The target is a bacterial GYD domain-containing protein: MASYIVLVNFTDQGIRTVNESPKRYEAFKTLAERLEVQVKSVYWTVGKYDIVTTLEGSDEAVTAALLKLGTLGNVRTQTLRAFSQDEFARILKKVP

The starting binder is a 112-residue nanobody: EVQLVESGGGLVQAGGSLRLSCVASGITIDDLVLAWYRQPPGNERDWVATIFDSSTNYADSVKGRFTVSRDNAKNTLYLQMNSLEPEDTATYYCWDYENEIWGQGTLVTVSS

Backbone model:
């Protein structure tokens, strides 16, 4: 299981009906779960990004969930592959 | 034209049961993410349950009492509500995530 941090901006379409954003989140969570992707956190943010969410799942499953999300036209995303403190410590053991 | 029509609401005593239906027209529900929401009197719409294929999620306040299901042959979404409490009194709406379409709502009143 891999961790991802997803940085989200509303499209013009998405922001025009921003009152629907919490409902879109609940729907996405159920869609993600069917794809074996767990939504670990979500925050609506002020600044450069509009939503920040964290996901866990396989590379293919997370990609499929984010592609489906994108097809609805309400958001655009940038995705960061993320490592926990323990995961990063294990990676450091591999540095020659 | 996509339409969702809820039915099955009514007056029920606390502890009772009701089954709500949401019939879709103009679209097949087979691959849709569908949800139930409810609006208690004087309040905003609250999430109740969501279904996508075999996956379901519920608000904590209804877990174990409510069951969402679908019958693709009848193009219908259901909400089975058991062990109803006065706090469940609300207008219940079905919602289609992809088309962002709401039904008209069906009123459920739970009396003590």
């Amino acid at each position: 299981m891999a961790s991802y941090i997803v940085l989200v901006n509303f499209t013009d379409q998405g922001i025009r009906t921003v009152n629907e954003s919490p409902k879109r989140y609940e729907a996405f969570k159920t869609l993600a779960e069917r794809l074996e992707v767990q939504v670990k956190s979500v925050y609506w943010t002020v600044g450069k990004y509009d939503i920040v969410t964290t996901l866990e799942g396989s590379d293919e499953a997370v990609t499929a969930a984010l592609l489906k999300l994108g097809t609805l036209g309400n958001v655009r995303t940038q995705t960061l592959r993320a490592f926990s403190q323990d995961e990063f410590a294990r990676i450091l053991k591999k540095v020659p | 034209e996509v339409q969702l029509v809820e039915s099955g609401g009514g007056l029920v005593q606390a502890g009772g049961s009701l089954r709500l239906s949401c019939v879709a027209s103009g679209i097949t529900i087979d691959d849709l993410v569908l949800a139930w929401y409810r609006q208690p009197p004087g309040n905003e719409r609250d999430w109740v349950a969501t279904i996508f294929d075999s996956s379901t999620n519920y608000a904590d306040s209804v877990k174990g009492r409510f069951t969402v299901s679908r019958d693709n042959a009848k193009n219908t979404l259901y909400l089975q509500m058991n062990s109803l409490e006065p706090e469940d009194t609300a207008t219940y709406y079905c919602w289609d995530y992809e088309n962002e379409i709401w039904g008209q709502g069906t009123l459920v009143t739970v009396s003590s």

The site is mostly helical. One target helix presents Ala27, Thr30 and Leu31 amid the charged Lys23, Arg24, Glu26, Glu33 and Arg34, while Lys68 and Leu72 lie nearby. The nanobody meets this surface with all three CDR loops and part of its framework. Numbering runs sequentially along each chain, with no antibody scheme.

All structures and effects on binding here come from computation, not experiment. Each trial is compared with the parent sequence, the best design up to that point.

## Trial 1: T50Q, D53W and E98D

What happens when T50Q and D53W in CDR2 are combined with E98D in CDR3? Predicted affinity decreases sharply. In the parent, Thr50 rests against the target's Thr30, Asp53 forms a salt bridge with Arg34, and Glu98 pairs with Lys68 while touching Leu72. The variant cannot be placed reliably on the target. Tryptophan lacks the charge for one bridge and the shorter aspartate may not reach the other, but the three effects cannot be separated.

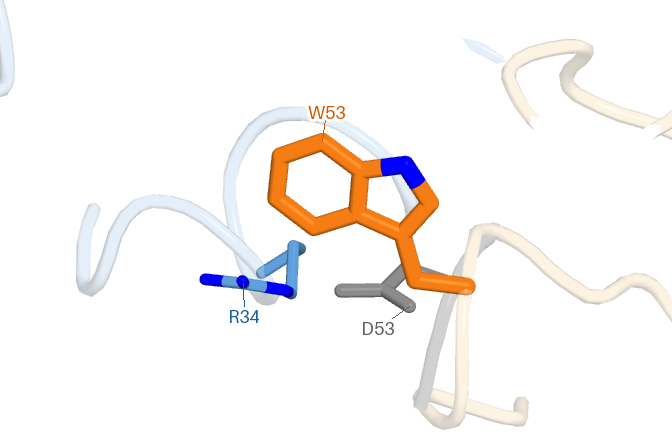
D53W overlaid on the parent's pose near Arg34, with the old side chain gray, the new one orange and target residues blue. The close-ups each come from a single predicted structure, whose polar contacts are dashed; the discussion ignores those that don't recur across predictions.

## Trial 2: F52Q

How does CDR2 respond to F52Q? The variant is predicted to bind far more weakly, and its position on the target becomes uncertain. The binder's Phe52 lies against the target's Leu31 and Arg34. A flexible, polar glutamine is probably a poor substitute for a flat ring between a leucine and the long stem of an arginine.

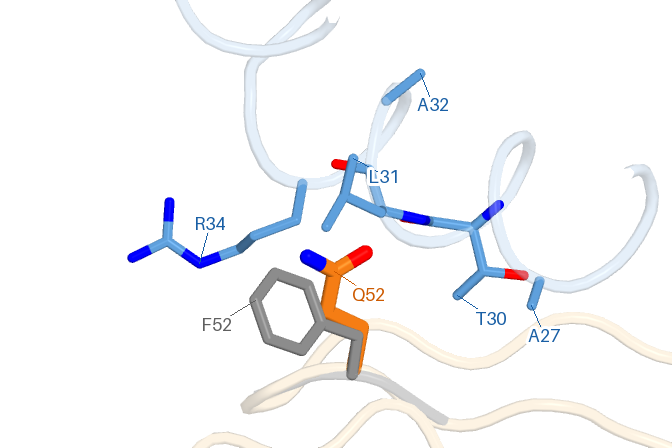
F52Q overlaid on the parent's pose, near target residues including Leu31 and Arg34.

## Trial 3: F52Y

What about F52Y at the same position? Predicted affinity increases, and the mutation joins the parent sequence. Tyr52 touches the target's Leu31 and Arg34 just as phenylalanine does, so the contacts do not explain the gain. The ring is preserved, and its added hydroxyl may suit the partly polar surroundings.

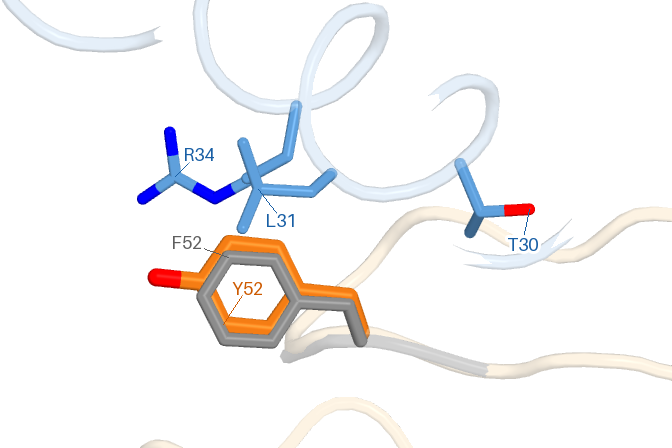
F52Y beside the target's Thr30, Leu31 and Arg34.

## Trial 4: D53K

What does reversing a CDR2 charge with D53K do? It is predicted to be severely damaging, with no dependable model of the complex. The binder's Asp53 lies against the target's Arg34 and forms a salt bridge with it. Lysine cannot make that bridge and probably repels the arginine as well.

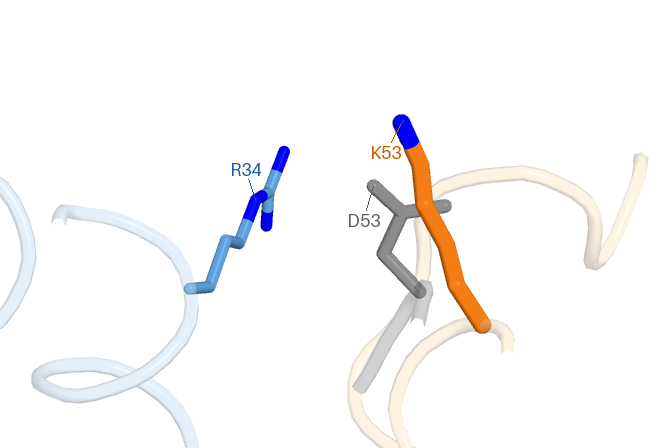
D53K and the target's Arg34.

## Trial 5: S54R

And S54R, one position along? It is predicted to be tolerated, with essentially no change, and the parent keeps its serine. Ser54 only grazes the target's Arg34, and Arg54 brings a like charge close to it. The lack of a penalty suggests a peripheral position, where a long side chain has room to adjust.

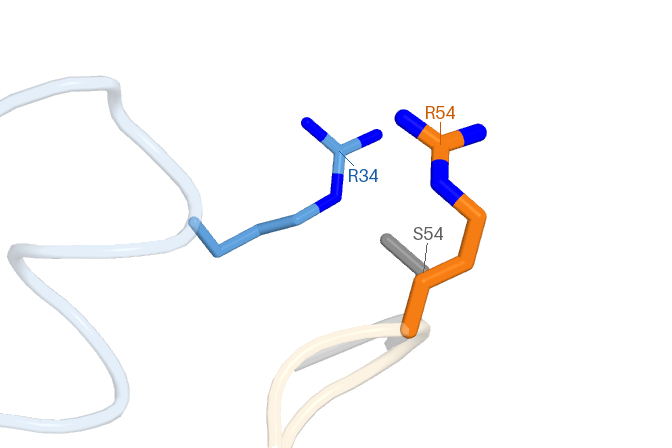
S54R and the target's Arg34.

## Trial 6: N57D

How does N57D, which turns a CDR2 amide into an acid, fare? It underperforms in silico. The binder's Asn57 hydrogen-bonds to the target's Thr30 and Glu33. Asp57 gives up those bonds and gains a salt bridge with Lys29, but it also sits near the negative Glu26 and Glu33. The new bridge apparently cannot make up for the lost bonds and the repulsion.

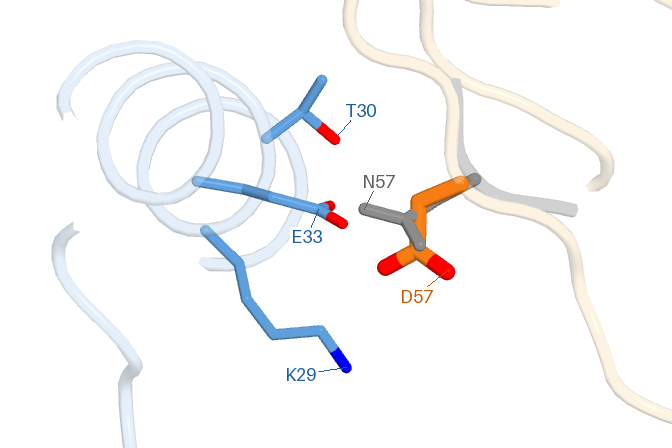
N57D with the target's Lys29, Thr30 and Glu33.

## Trial 7: V33A, Y52W and D53Y

What comes of V33A in CDR1 together with Y52W and D53Y in CDR2? The combination is predicted to bind much more weakly and has no well-defined placement. Alanine offers less surface than Val33 to the target's Ala27 and Leu31, tryptophan enlarges the ring facing Leu31 and Arg34, and tyrosine removes the charge that pairs with Arg34. Any of these could contribute.

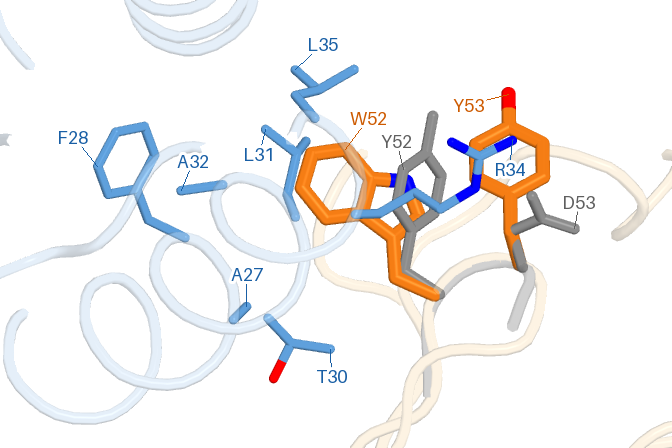
Y52W and D53Y overlaid on the parent's pose, near target residues including Leu31 and Arg34.

## Trial 8: V33F

What does V33F do on its own? Predicted affinity decreases steeply, and the binding geometry is left unresolved. The binder's Val33 sits against the target's Ala27 and Leu31. Phenylalanine is also hydrophobic, so size is the likely problem: its ring may hold the helix away from the surrounding loops.

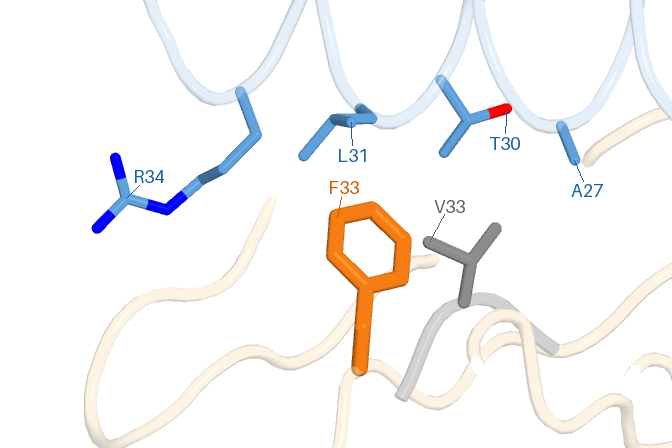
V33F with the target's Ala27, Thr30, Leu31 and Arg34.

## Trial 9: Y97K

How does CDR3 take Y97K? The variant underperforms badly in silico, yielding no trustworthy complex. The binder's Tyr97 covers the target's Arg24, Ala27 and Leu72. Lysine removes that broad aromatic surface and would put a positive charge near Arg24, both plausible costs.

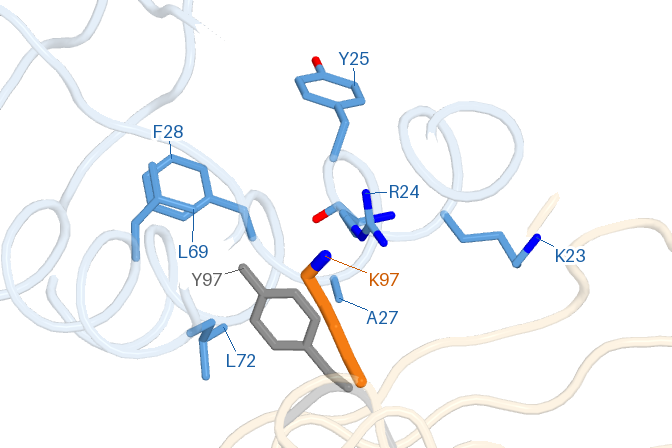
Y97K overlaid on the parent's pose, near target residues including Arg24, Ala27 and Leu72.

## Trial 10: D53G

What if D53G removes the side chain at position 53? Predicted affinity decreases. The salt bridge to the target's Arg34 disappears, and Gly53 only brushes that residue. The loss is smaller than with lysine, which suggests that removing the attraction has one cost and introducing a like charge adds another.

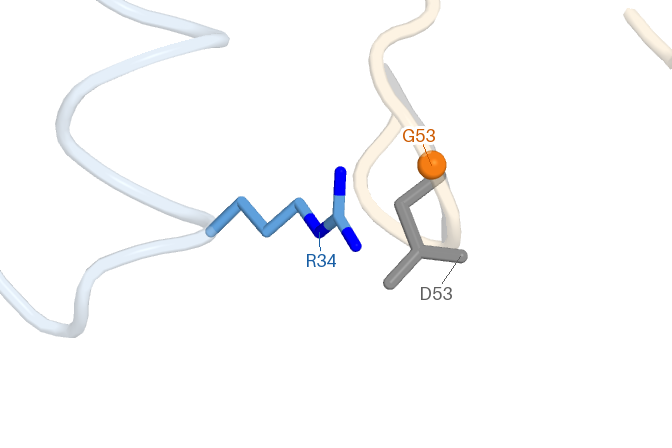
D53G and the target's Arg34.

## Trial 11: I51P, Y52L and E98K

What is the joint effect of I51P, Y52L and E98K? They are predicted to be highly damaging, and no convincing arrangement emerges. The binder's Ile51 has only marginal contact with the target's Thr30, but proline could distort the CDR2 backbone. Leucine removes the ring against Leu31 and Arg34, and lysine reverses the charge facing Lys68. The trial does not show which matters most.

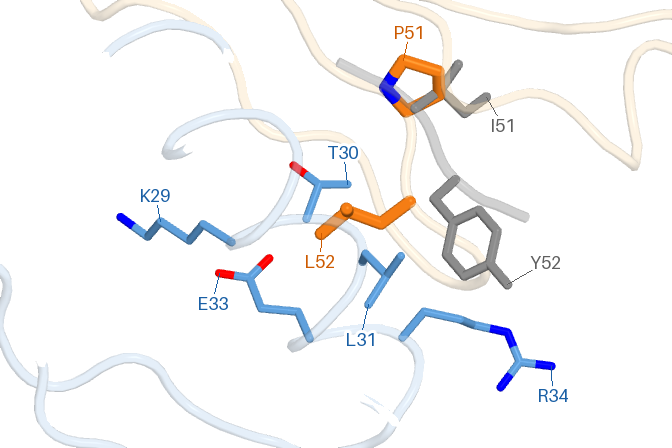
Y52L and I51P overlaid on the parent's pose, near target residues including Thr30, Leu31 and Arg34.

## Trial 12: N57M

How does the hydrophobic substitution N57M compare with the parent? It is predicted to bind more weakly. Met57 leans on the target's Lys29 and Thr30 but lacks the hydrogen bonds Asn57 makes to Thr30 and Glu33. Both replacements at this position lose those bonds and do worse, which points to the value of the neutral amide.

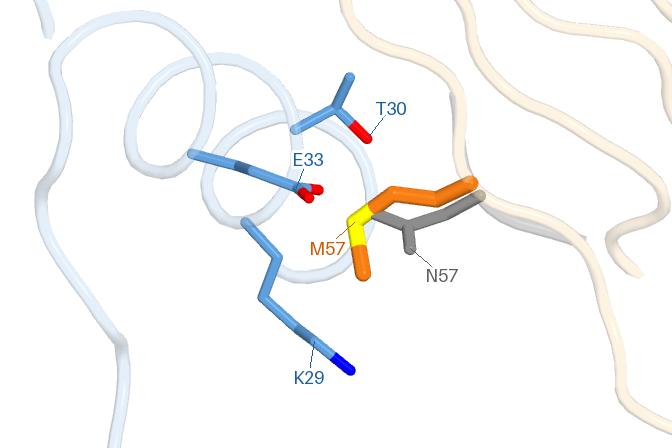
N57M with the target's Lys29, Thr30 and Glu33.

## Trial 13: Y97V

What does Y97V do in CDR3? Predicted affinity decreases greatly, and again the nanobody cannot be positioned with certainty. Valine is probably too short to span the target's Arg24, Ala27 and Leu72 as tyrosine does. Since an uncharged replacement also does poorly, losing the large ring may explain much of the lysine result too.

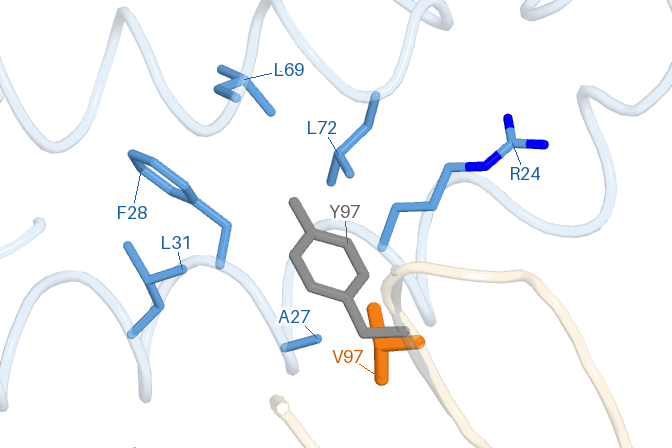
Y97V overlaid on the parent's pose, near target residues including Arg24, Ala27 and Leu72.

## Trial 14: S55V

How does S55V change things in CDR2? It outperforms the parent in silico and is carried forward. The binder's Ser55 touches the target's Arg34 and hydrogen-bonds to its backbone. Val55 gives up the bond but nestles against Thr30, Glu33 and Arg34. Even polar residues have nonpolar carbon atoms, and covering these appears to be worth more here than the hydrogen bond.

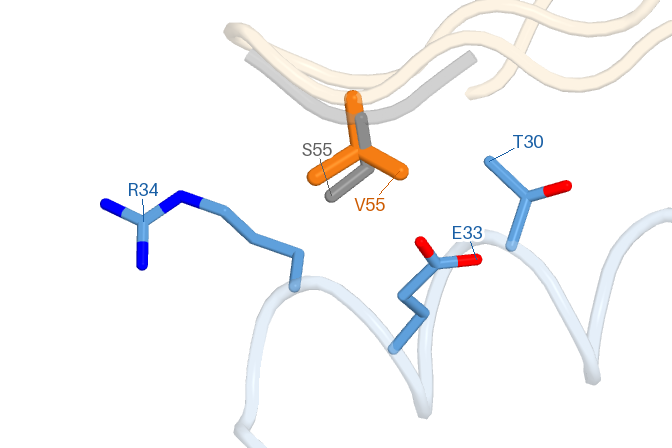
S55V with the target's Thr30, Glu33 and Arg34.

## Trial 15: S54D, Y97W and N99R

What follows from S54D in CDR2 with Y97W and N99R in CDR3? The set is predicted to be advantageous, and all three enter the parent sequence. Asp54 turns a glancing contact with the target's Arg34 into a salt bridge. Trp97 keeps tyrosine's contacts with Arg24, Ala27 and Leu72 and also reaches Phe28 and Leu31. Position 99 makes no lasting target contact before or after. The new bridge and wider ring are both plausible contributors, but no mutation is tested alone.

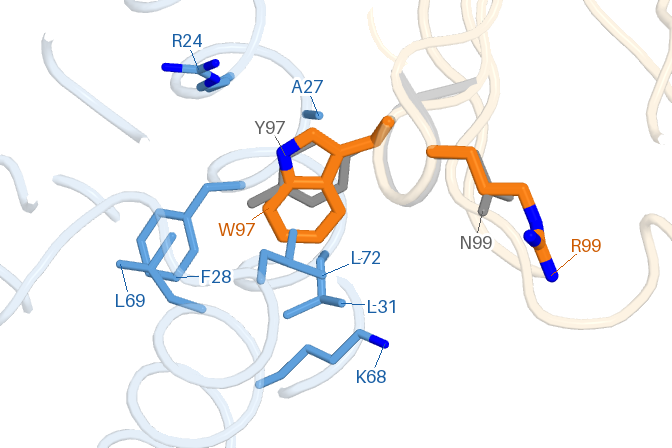
Y97W and N99R near target residues including Arg24, Phe28, Leu31 and Leu72.

## Trial 16: E100A

What is the effect of E100A in CDR3? The variant is predicted to bind more weakly. The binder's Glu100 forms a salt bridge with the target's Arg24, whereas Ala100 has no stable contact with the target. That charge pair therefore seems to contribute.

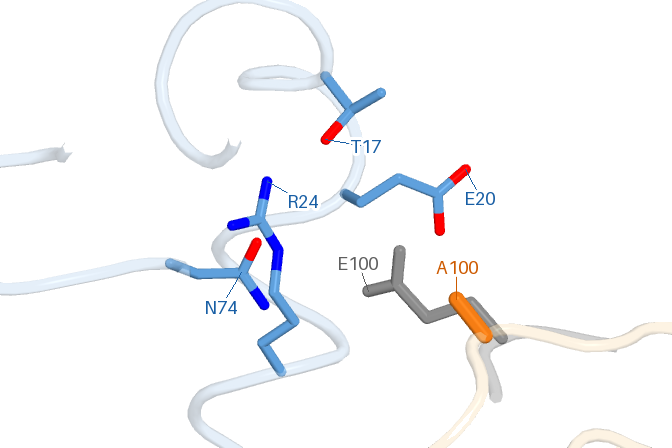
E100A with the target's Thr17, Glu20, Arg24 and Asn74.

## Trial 17: V55D

What happens when V55D places a third aspartate in a row in CDR2? Predicted affinity decreases sharply. Asp55 touches the target's Arg34 and forms a salt bridge with it, but the binder's Asp54 loses its own bridge, and valine's contacts with Thr30 and Glu33 disappear. The acids appear to compete for one arginine, so the design gives up packing and crowds negative charges without a net gain in pairing.

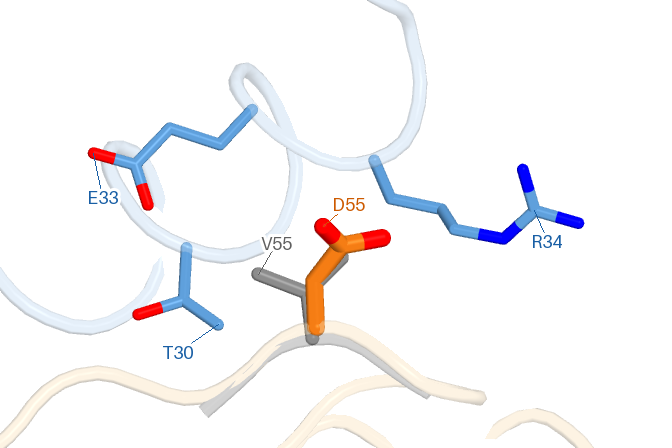
V55D with the target's Thr30, Glu33 and Arg34.

## What this target wants from a binder

The best design comes from trial 15. It carries F52Y, S54D, S55V, Y97W and N99R, and is predicted to bind far more tightly than the starting nanobody, with a confidently modelled interface.

Its sequence is: EVQLVESGGGLVQAGGSLRLSCVASGITIDDLVLAWYRQPPGNERDWVATIYDDVTNYADSVKGRFTVSRDNAKNTLYLQMNSLEPEDTATYYCWDWEREIWGQGTLVTVSS

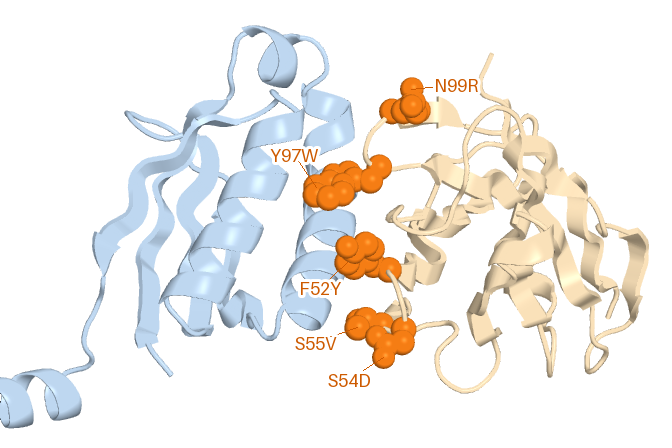
The final complex, with the target pale blue, the binder pale orange and side chains that differ from the start as orange spheres.

The predictions favor aromatic rings at two binder positions: tyrosine at 52, against the target's Leu31 and Arg34, and a large ring at 97, over Arg24, Ala27 and Leu72. Tryptophan serves there in the best design, though its individual benefit is untested. Compact valines suit position 33, against Ala27 and Leu31, and position 55, against Thr30, Glu33 and Arg34.

Around this core, they favor Asp53 facing the target's Arg34, Glu100 facing Arg24, and a neutral Asn57 bonding to Thr30 and Glu33. The bridges from Asp54 to Arg34 and from Glu98 to Lys68 may help, but neither is isolated. The binder's Tyr37, Trp47, Thr50, Trp95 and Trp102 complete the modelled interface, and none is varied alone.

The predictions argue against losing the ring at 52 or 97, a bulky residue at 33, a positive charge at 53, and an acid or methionine at 57. They also argue against an acid at 55 once Asp53 and Asp54 already engage Arg34: a new salt bridge can cost more than it gains when it displaces existing contacts.